# Side-chain swaps in a minibinder against DinB

The target was the damage-inducible protein DinB, or possibly one domain of it, and the binder was a helical miniprotein of 75 residues.

Target sequence: MKSFFQNSFEYTHHCNQQVIDTLIGHPVLFKGKISVLTSHTLNAHHIWNHRILGALPTFSVWQELGLKQLKTINTENFEKSIHILHQIQLNENISYTNSKGQAYTNSVVDILFHIINHSTYHRGQLISLLKEKGLPPLITDYIFYKR

Starting binder: GFYDEADEEEDAKEIAQYKTIEALKDLREDLIEKLIFLIEAYVENIDDPEQARGLLIEIVRTIRKIIKVSKKIAQ

The two are predicted to dock like this:
Amino acid sequence: MKSFFQNSFEYTHHCNQQVIDTLIGHPVLFKGKISVLTSHTLNAHHIWNHRILGALPTFSVWQELGLKQLKTINTENFEKSIHILHQIQLNENISYTNSKGQAYTNSVVDILFHIINHSTYHRGQLISLLKEKGLPPLITDYIFYKR
Amino acid sequence: GFYDEADEEEDAKEIAQYKTIEALKDLREDLIEKLIFLIEAYVENIDDPEQARGLLIEIVRTIRKIIKVSKKIAQ
Repeated sequence: MKSFFQNSFEYTHHCNQQVIDTLIGHPVLFKGKISVLTSHTLNAHHIWNHRILGALPTFSVWQELGLKQLKTINTENFEKSIHILHQIQLNENISYTNSKGQAYTNSVVDILFHIINHSTYHRGQLISLLKEKGLPPLITDYIFYKR
Repeated sequence: GFYDEADEEEDAKEIAQYKTIEALKDLREDLIEKLIFLIEAYVENIDDPEQARGLLIEIVRTIRKIIKVSKKIAQ
């Protein structure tokens, strides 16, 4: 189970970095839907890591990030998820509250999968938007990463 | 917060990089596209208070930026 998540976070970091590198090479594209979805993907990962660790996040979920911040945040997200994976039991329950003060509880394993699944979902949207802008489609199929 | 002095400084710095009226009009159109997307996402997430609050903050920030760009175009 932990080795599966290790591979999955390595894949997620790698593919997110491909999108980020594309945007660094084409900075005029980092606007509108593309900037919002790129920022949201990284912010959601950051927030879930902090909820597991019991720490206060420093970014809000829909906050727009700067293009120059993206690589650092992607790397920090990965490093914190790997730290969580090695330090916290996957069956441990995490309690947190939403902005209305409503309490929720989820297992670490479900939160880690949500991070991976949510990142993959929005990366699909981003790849499609970049293709619409005339760029070659990024190849991010997981099986190609494992070759 | 919704919009503070640091946010205003960052917006002013970004807007200053646009040297022509055409470039400012292009920026405004991109901001309007962003605003429409944020409003649609807000409606889709209205029952999730954390998502809705985050989206509303970005909606307000985007509107303020559109106003600032529009005032500069009018000069």

The site on DinB combined a helical stretch containing Lys33, Val36 and Leu37 with Arg51 on another helix. Around them lay loop residues, including Lys31, Gly32, Trp62, Gln63, Glu64, Ser99 and Lys100. The binder faced this surface with its second and third helices.

All structures and binding changes here were computed, and none was confirmed by measurement. Each design added swaps to the parent, meaning the best binder up to that point. Swaps always refer to binder positions.

## Design 1

For p.Asp30Glu/p.Pro49Thr/p.Gly54Leu, the prediction was a regression from the parent. No reliable binding geometry emerged. In the parent, Asp30 formed a salt bridge with target Lys31, Pro49 lay against target Lys100 with its backbone hydrogen-bonded to Ser99, and Gly54 just grazed target Trp62. Leucine may have crowded that ring, though any of the swaps could have been responsible.

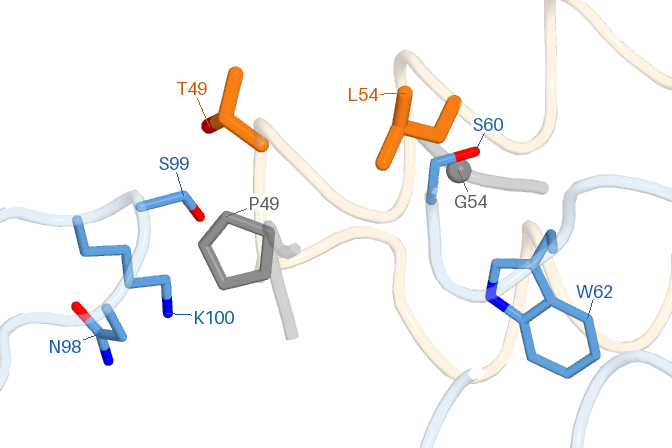
Close-up of p.Pro49Thr/p.Gly54Leu near target Trp62, Ser99 and Lys100, with old side chains gray, new ones orange and target residues blue. Dashes in these pictures mark polar contacts in a single prediction; a bond that most other predictions lack is treated as absent in the text.

## Design 2

The computed binding outlook for p.Ala41Trp/p.Gln51Val was likely negative. The binder could not be placed with confidence. Valine's side chain could not reproduce the hydrogen bond from Gln51 to target Trp62. Ala41, on helix 2, had made no lasting contact, and tryptophan may have been too large for the space there.

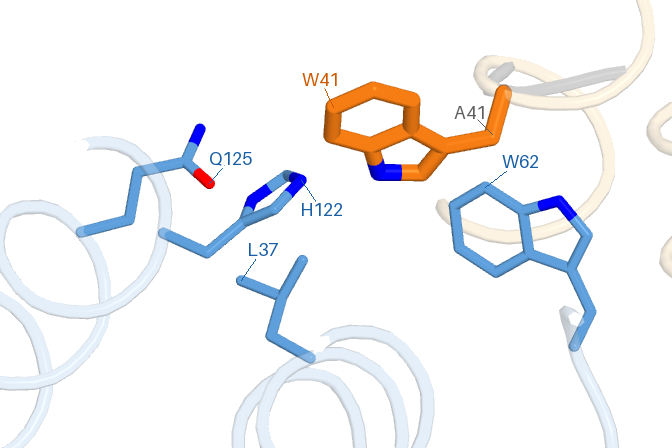
The p.Ala41Trp swap, overlaid on the parent's pose, with target Leu37 and Trp62.

## Design 3

The p.Leu38Asp/p.Leu55Ile design was modelled as probably a worse binder. Its position on DinB was uncertain. Leu38 had covered target Val36, a nonpolar partner poorly suited to aspartate's charge. Leu55 had rested against target Trp62, and isoleucine, although equally greasy, branches closer to the backbone and may have fitted differently.

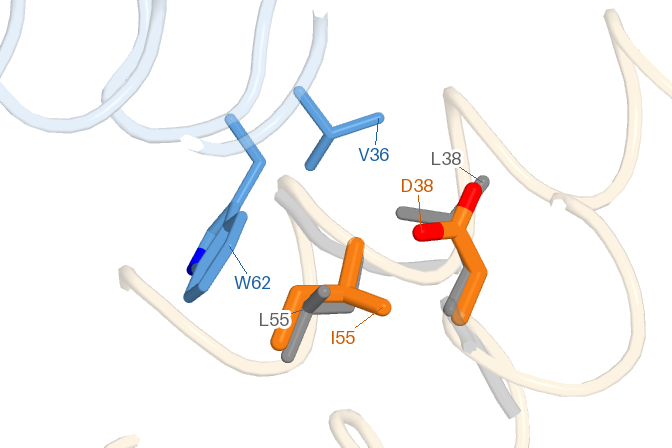
The p.Leu38Asp/p.Leu55Ile swaps, overlaid on the parent's pose, with target Val36 and Trp62.

## Design 4

Predicted binding after p.Leu38Asp/p.Gln51Leu/p.Glu58Thr was tentatively reduced. Again there was no dependable pose. Besides placing a charge by target Val36, the swaps removed the amide that bonded to target Trp62. They also shortened Glu58, whose side chain had reached along target Trp62 and Gln63.

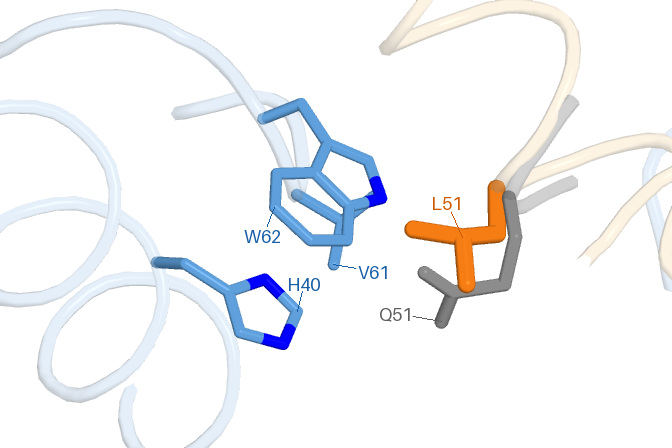
The p.Gln51Leu swap, overlaid on the parent's pose, with target His40, Val61 and Trp62.

## Design 5

Relative to the parent, p.Lys34Glu/p.Phe37His/p.Leu55Tyr seemed to disfavor the modelled complex. The arrangement was left unresolved. Lys34 had touched target Val36 and paired with Glu64, so reversing its charge plausibly brought repulsion. Histidine offered a smaller, more polar ring where Phe37 had met target Lys33, Val36 and Leu37, while tyrosine added bulk by target Trp62.

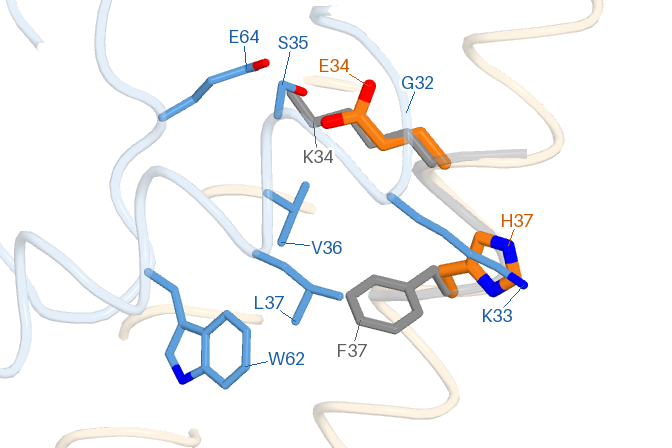
The p.Lys34Glu/p.Phe37His swaps, overlaid on the parent's pose, with target Val36, Leu37 and Glu64.

## Design 6

With p.Lys34His/p.Phe37Trp/p.Leu55Val, a step back from the parent was predicted. The new contacts could not be trusted. Histidine, short and mostly uncharged, was an unlikely substitute for lysine opposite target Glu64. Tryptophan enlarged the ring facing target Val36 and Leu37, and valine had less reach toward target Trp62.

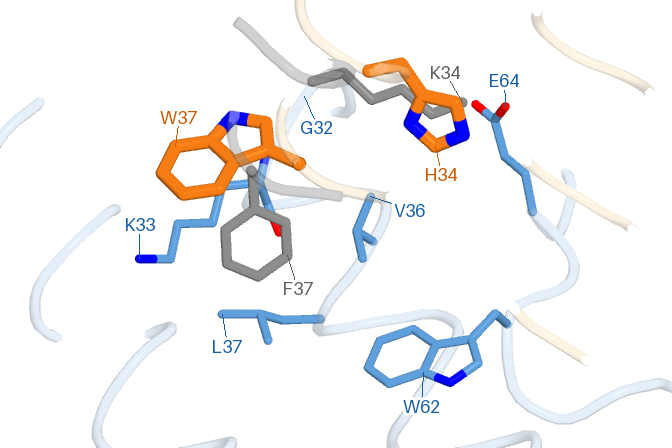
The p.Lys34His/p.Phe37Trp swaps with target Val36, Leu37 and Glu64.

## Design 7

The outlook for p.Asp30Thr/p.Phe37Ile was likely negative in the prediction. No convincing complex formed. Threonine gave up the charge that had paired with target Lys31. Isoleucine kept position 37 hydrophobic but lacked phenylalanine's flat face, so shape may have mattered against the target helix.

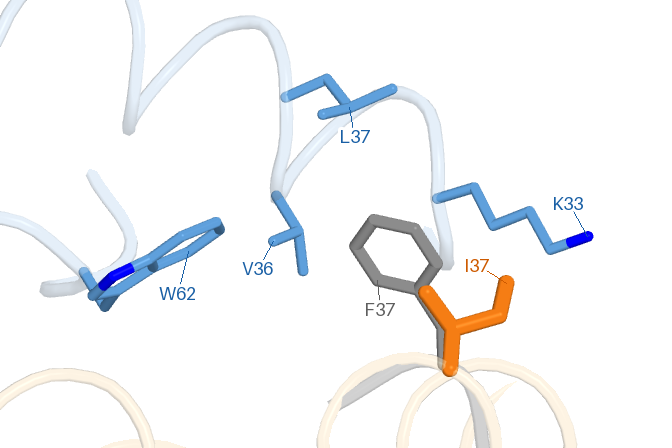
The p.Phe37Ile swap, overlaid on the parent's pose, with target Lys33, Val36 and Leu37.

## Design 8

The p.Leu38Asn/p.Gly54Asp/p.Leu55Ala design probably bound less well, according to the prediction. Its docking was unreliable. Both leucines were gone, leaving less nonpolar cover for target Val36 and Trp62. Aspartate also put a side chain and a charge close to Trp62, where glycine had neither.

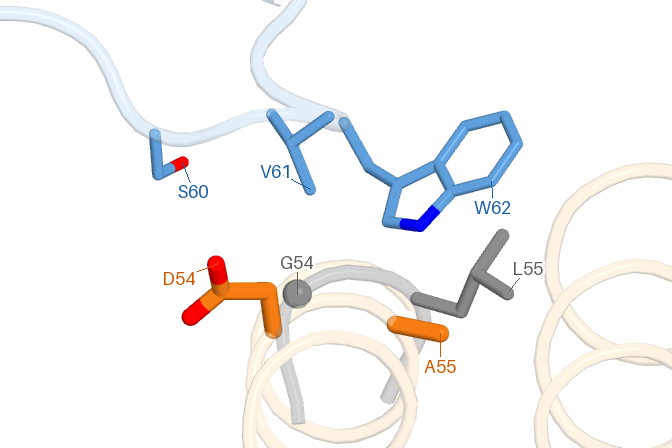
The p.Gly54Asp/p.Leu55Ala swaps with target Ser60, Val61 and Trp62.

## Design 9

After p.Phe37Asp/p.Gln51Thr, computed binding was provisionally lower. The binder found no well-defined placement. Burying aspartate against target Val36 and Leu37 would have cost it favorable contact with water. Threonine could still form hydrogen bonds, but was perhaps too short to replace glutamine's link to target Trp62.

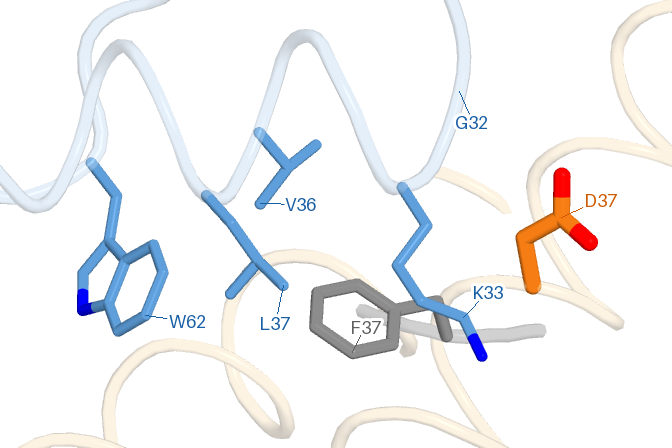
The p.Phe37Asp swap with target Lys33, Val36 and Leu37.

## Design 10

Compared with the parent, p.Lys34Gln/p.Glu50Ala appeared to work against the predicted complex. The pose was too uncertain to read. Each swap neutralized one side of a salt bridge: Lys34 with target Glu64, and Glu50, on helix 3, with target Arg51. This suggested that at least one of those pairs mattered.

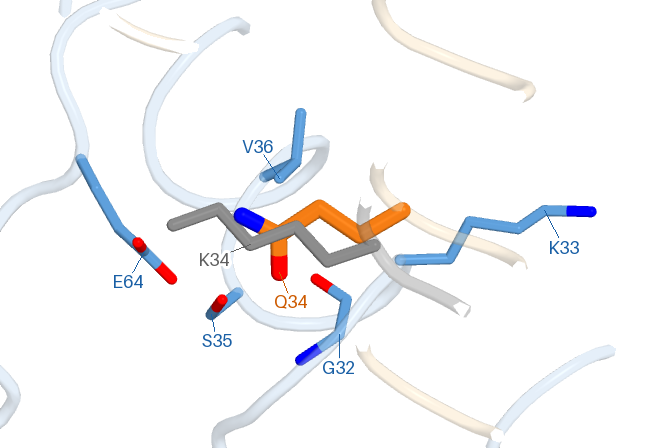
The p.Lys34Gln swap with target Val36 and Glu64.

## Design 11

For p.Ala41Glu/p.Glu58Asp, the computed result was a regression. No trustworthy interface remained. Glutamate introduced a charge at position 41, near the target's nonpolar Leu37 and Trp62. Aspartate preserved the charge at position 58 but shortened the chain that had lain along target Trp62 and Gln63.

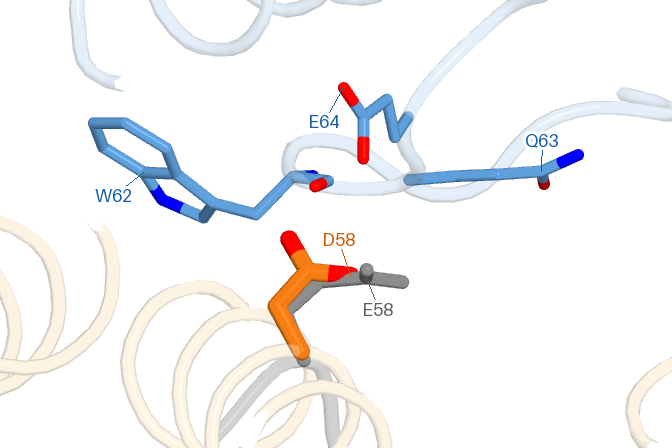
The p.Glu58Asp swap, overlaid on the parent's pose, with target Trp62, Gln63 and Glu64.

## Design 12

The modelled outlook for p.Lys34Leu/p.Glu50Met/p.Gln51Glu was likely unfavorable. The binding mode was unsettled. Nonpolar side chains could not sustain the salt bridges to target Glu64 and Arg51. Glutamate matched the size of Gln51, but put a charge where a neutral amide had bonded to target Trp62.

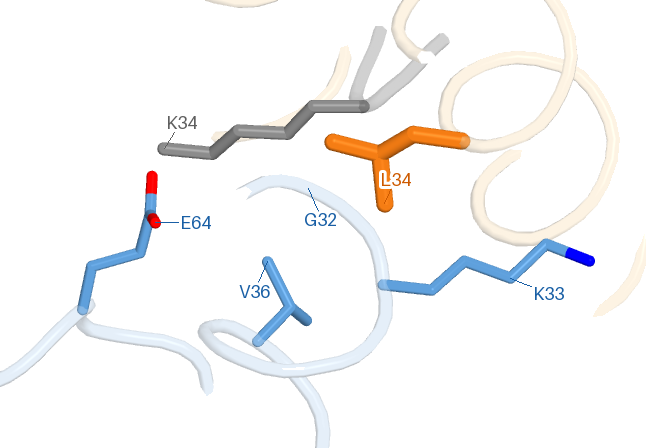
The p.Lys34Leu swap with target Val36 and Glu64.

## Design 13

The p.Asp30Asn/p.Lys34Arg design was predicted to be probably neutral. Arg34 kept both the contact with target Val36 and the salt bridge to Glu64, and also lay against Glu64. Asn30 still touched target Lys31 without the charge pairing, and the backbone bond from Pro49 to target Ser99 disappeared.

A long, positive side chain thus seemed to suit position 34, while the bridge to Lys31 looked dispensable in this combination. Without a gain, the starting binder remained the parent.

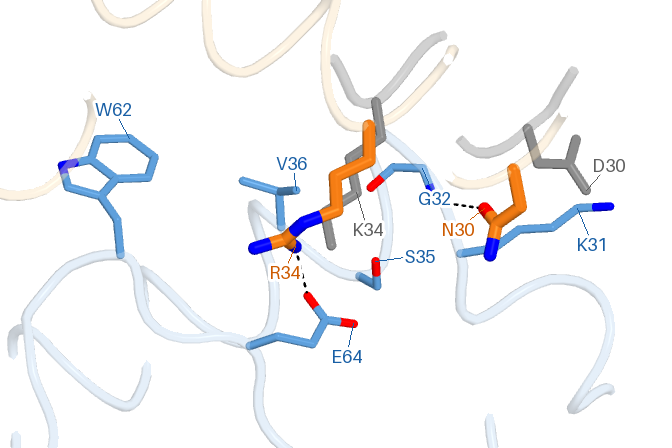
The p.Asp30Asn/p.Lys34Arg swaps with target Lys31, Val36 and Glu64.

## Design 14

Predicted binding after p.Glu9Ala/p.Leu38Tyr was tentatively improved. Tyr38 took over leucine's contact with target Val36, offering a broad nonpolar ring that the earlier aspartate and asparagine had lacked. Position 9, on helix 1, had no persistent target contact before or after.

Nearby, Asp30 traded its salt bridge with target Lys31 for a hydrogen bond to the Gly32 backbone. Binder Glu33 and Lys34 gained contacts with target Gly32 and Lys31, respectively, while Glu58 lost touch with target Gln63. Tyrosine was the more direct explanation, but was never tested alone. Both swaps passed into the new parent.

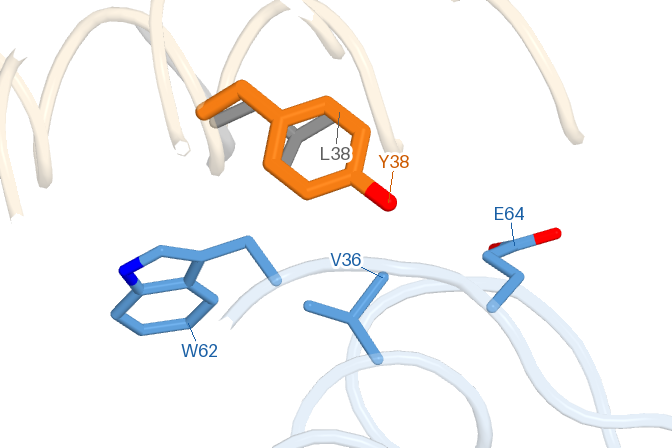
The p.Leu38Tyr swap with target Val36, Trp62 and Glu64.

## Design 15

Relative to the new parent, p.Phe37Leu/p.Glu50Leu seemed to strongly disfavor the computed complex. No credible pose survived. In this parent, Phe37 reached target Trp62 as well as Lys33, Val36 and Leu37, a span that leucine may have been too small to cover. The other leucine could not pair with target Arg51.

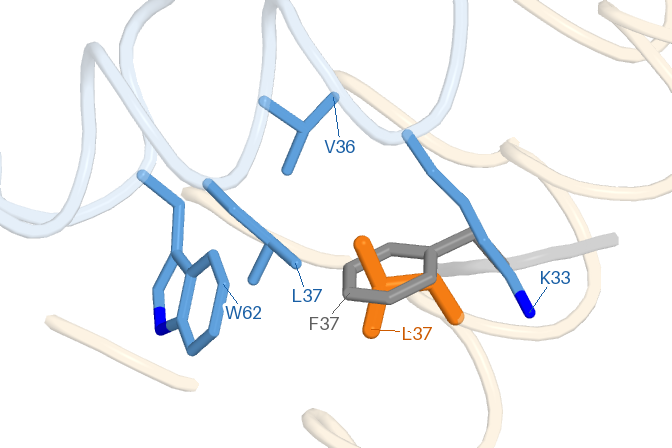
The p.Phe37Leu swap with target Lys33, Val36, Leu37 and Trp62.

## Design 16

With p.Lys34Val/p.Glu50Asn/p.Leu55Lys, a large regression was predicted. The binder's placement became unreliable. Lys34 had stretched across target Lys31, Gly32, Val36 and Glu64, and valine had neither its length nor its charge. Asparagine removed the charge facing target Arg51, while lysine brought one to the nonpolar contact with target Trp62.

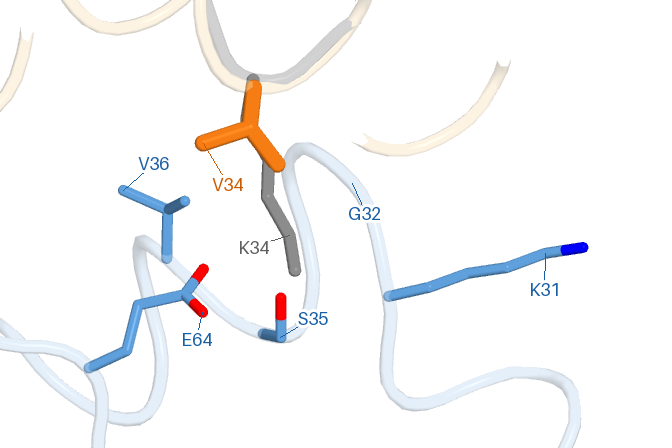
The p.Lys34Val swap, overlaid on the parent's pose, with target Lys31, Val36 and Glu64.

## Design 17

The computed outlook for p.Ala41Leu/p.Glu58Met was likely positive, by a large margin. Leu41 reached target Trp62, with which alanine had made no lasting contact. Met58 kept glutamate's contact with that ring and also met target Glu64. Tyr38 gained a hydrogen bond to Glu64, and binder Lys65 a salt bridge with it. Contacts from Phe37 to target Trp62 and from binder Arg53 to target Ser99 were lost.

Leucine plausibly filled a space unsuited to bulky tryptophan or charged glutamate. Methionine offered more reach than threonine or aspartate, and removed a negative charge near Glu64. Their separate contributions were unknown, and both were carried forward.

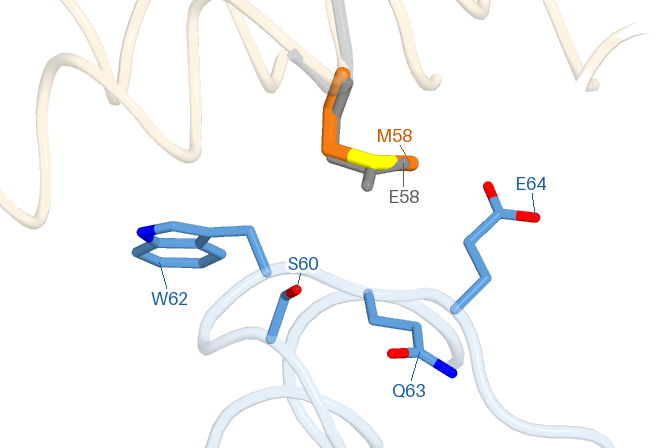
The p.Glu58Met swap with target Trp62, Gln63 and Glu64.

## Design 18

The p.Leu55Met/p.Met58Phe design was modelled as probably a much worse binder. Both new side chains still touched target Trp62, but Phe58 met Gln63 instead of Glu64. The links from Tyr38 and Lys65 to Glu64 vanished, as did Pro49's contact with target Lys100. The rigid ring may have disturbed a fit that flexible methionine allowed, although the swap at position 55 could also have contributed. The parent was kept.

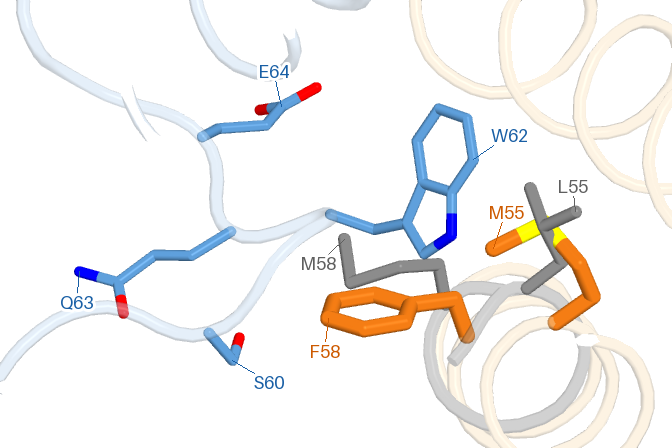
The p.Leu55Met/p.Met58Phe swaps with target Trp62, Gln63 and Glu64.

## Design 19

After p.Ala12Asn/p.Val43Lys/p.Arg64Lys, predicted binding was tentatively better. These positions lay on helices 1, 2 and 3, respectively, and none held a sustained contact with DinB before or after. The contacts therefore did not explain the gain. All three swaps were retained.

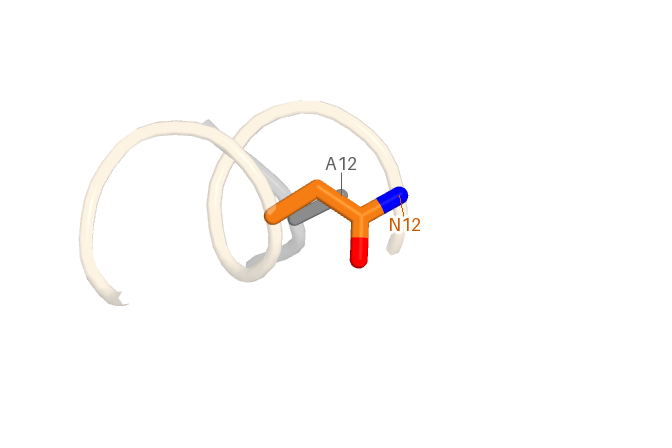
The p.Ala12Asn swap, with no target residue close enough to be drawn.

## What the predictions favored against DinB

Design 19 was the best overall, with a confidently modelled interface and far better predicted binding than the start. It carried p.Glu9Ala/p.Ala12Asn/p.Leu38Tyr/p.Ala41Leu/p.Val43Lys/p.Glu58Met/p.Arg64Lys.

Final binder: GFYDEADEAEDNKEIAQYKTIEALKDLREDLIEKLIFYIELYKENIDDPEQARGLLIMIVRTIKKIIKVSKKIAQ

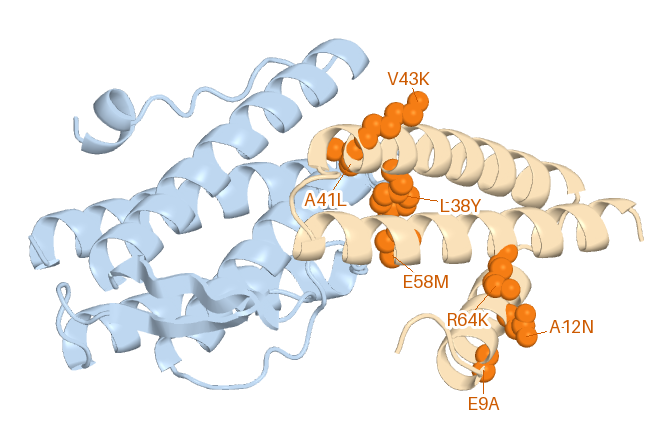
The final complex, with the target pale blue, the binder pale orange and side chains that differ from the start as orange spheres.

Because swaps always came in groups, the preferences at single positions remained inferences. The predictions favored well-fitted nonpolar cover for two parts of the target. Binder Phe37 and Tyr38 covered the helix around Val36, while binder Leu41, Leu55 and Met58 surrounded Trp62. Every design that replaced Phe37 or Leu55 fared worse, even with similar side chains.

Around these patches, the predictions favored complementary polar groups. Target Glu64 was met by a long, positive residue at binder position 34, by Lys65 and by the hydroxyl of Tyr38. Binder Glu50 paired with target Arg51, and Gln51 hydrogen-bonded to target Trp62. At the edges, binder Asp30 and Pro49 bonded to target Gly32 and Ser99.

The changes to avoid, by these predictions, were charged or small polar residues on the nonpolar patches, loss of charge at positions 34 and 50, and replacement of Gln51. Designs that replaced Gly54, shortened position 58, or put a large aromatic ring at 41 or 58 also lost ground. Near Trp62, the modelled interface favored medium-sized, nonpolar side chains that left the links to Glu64 intact.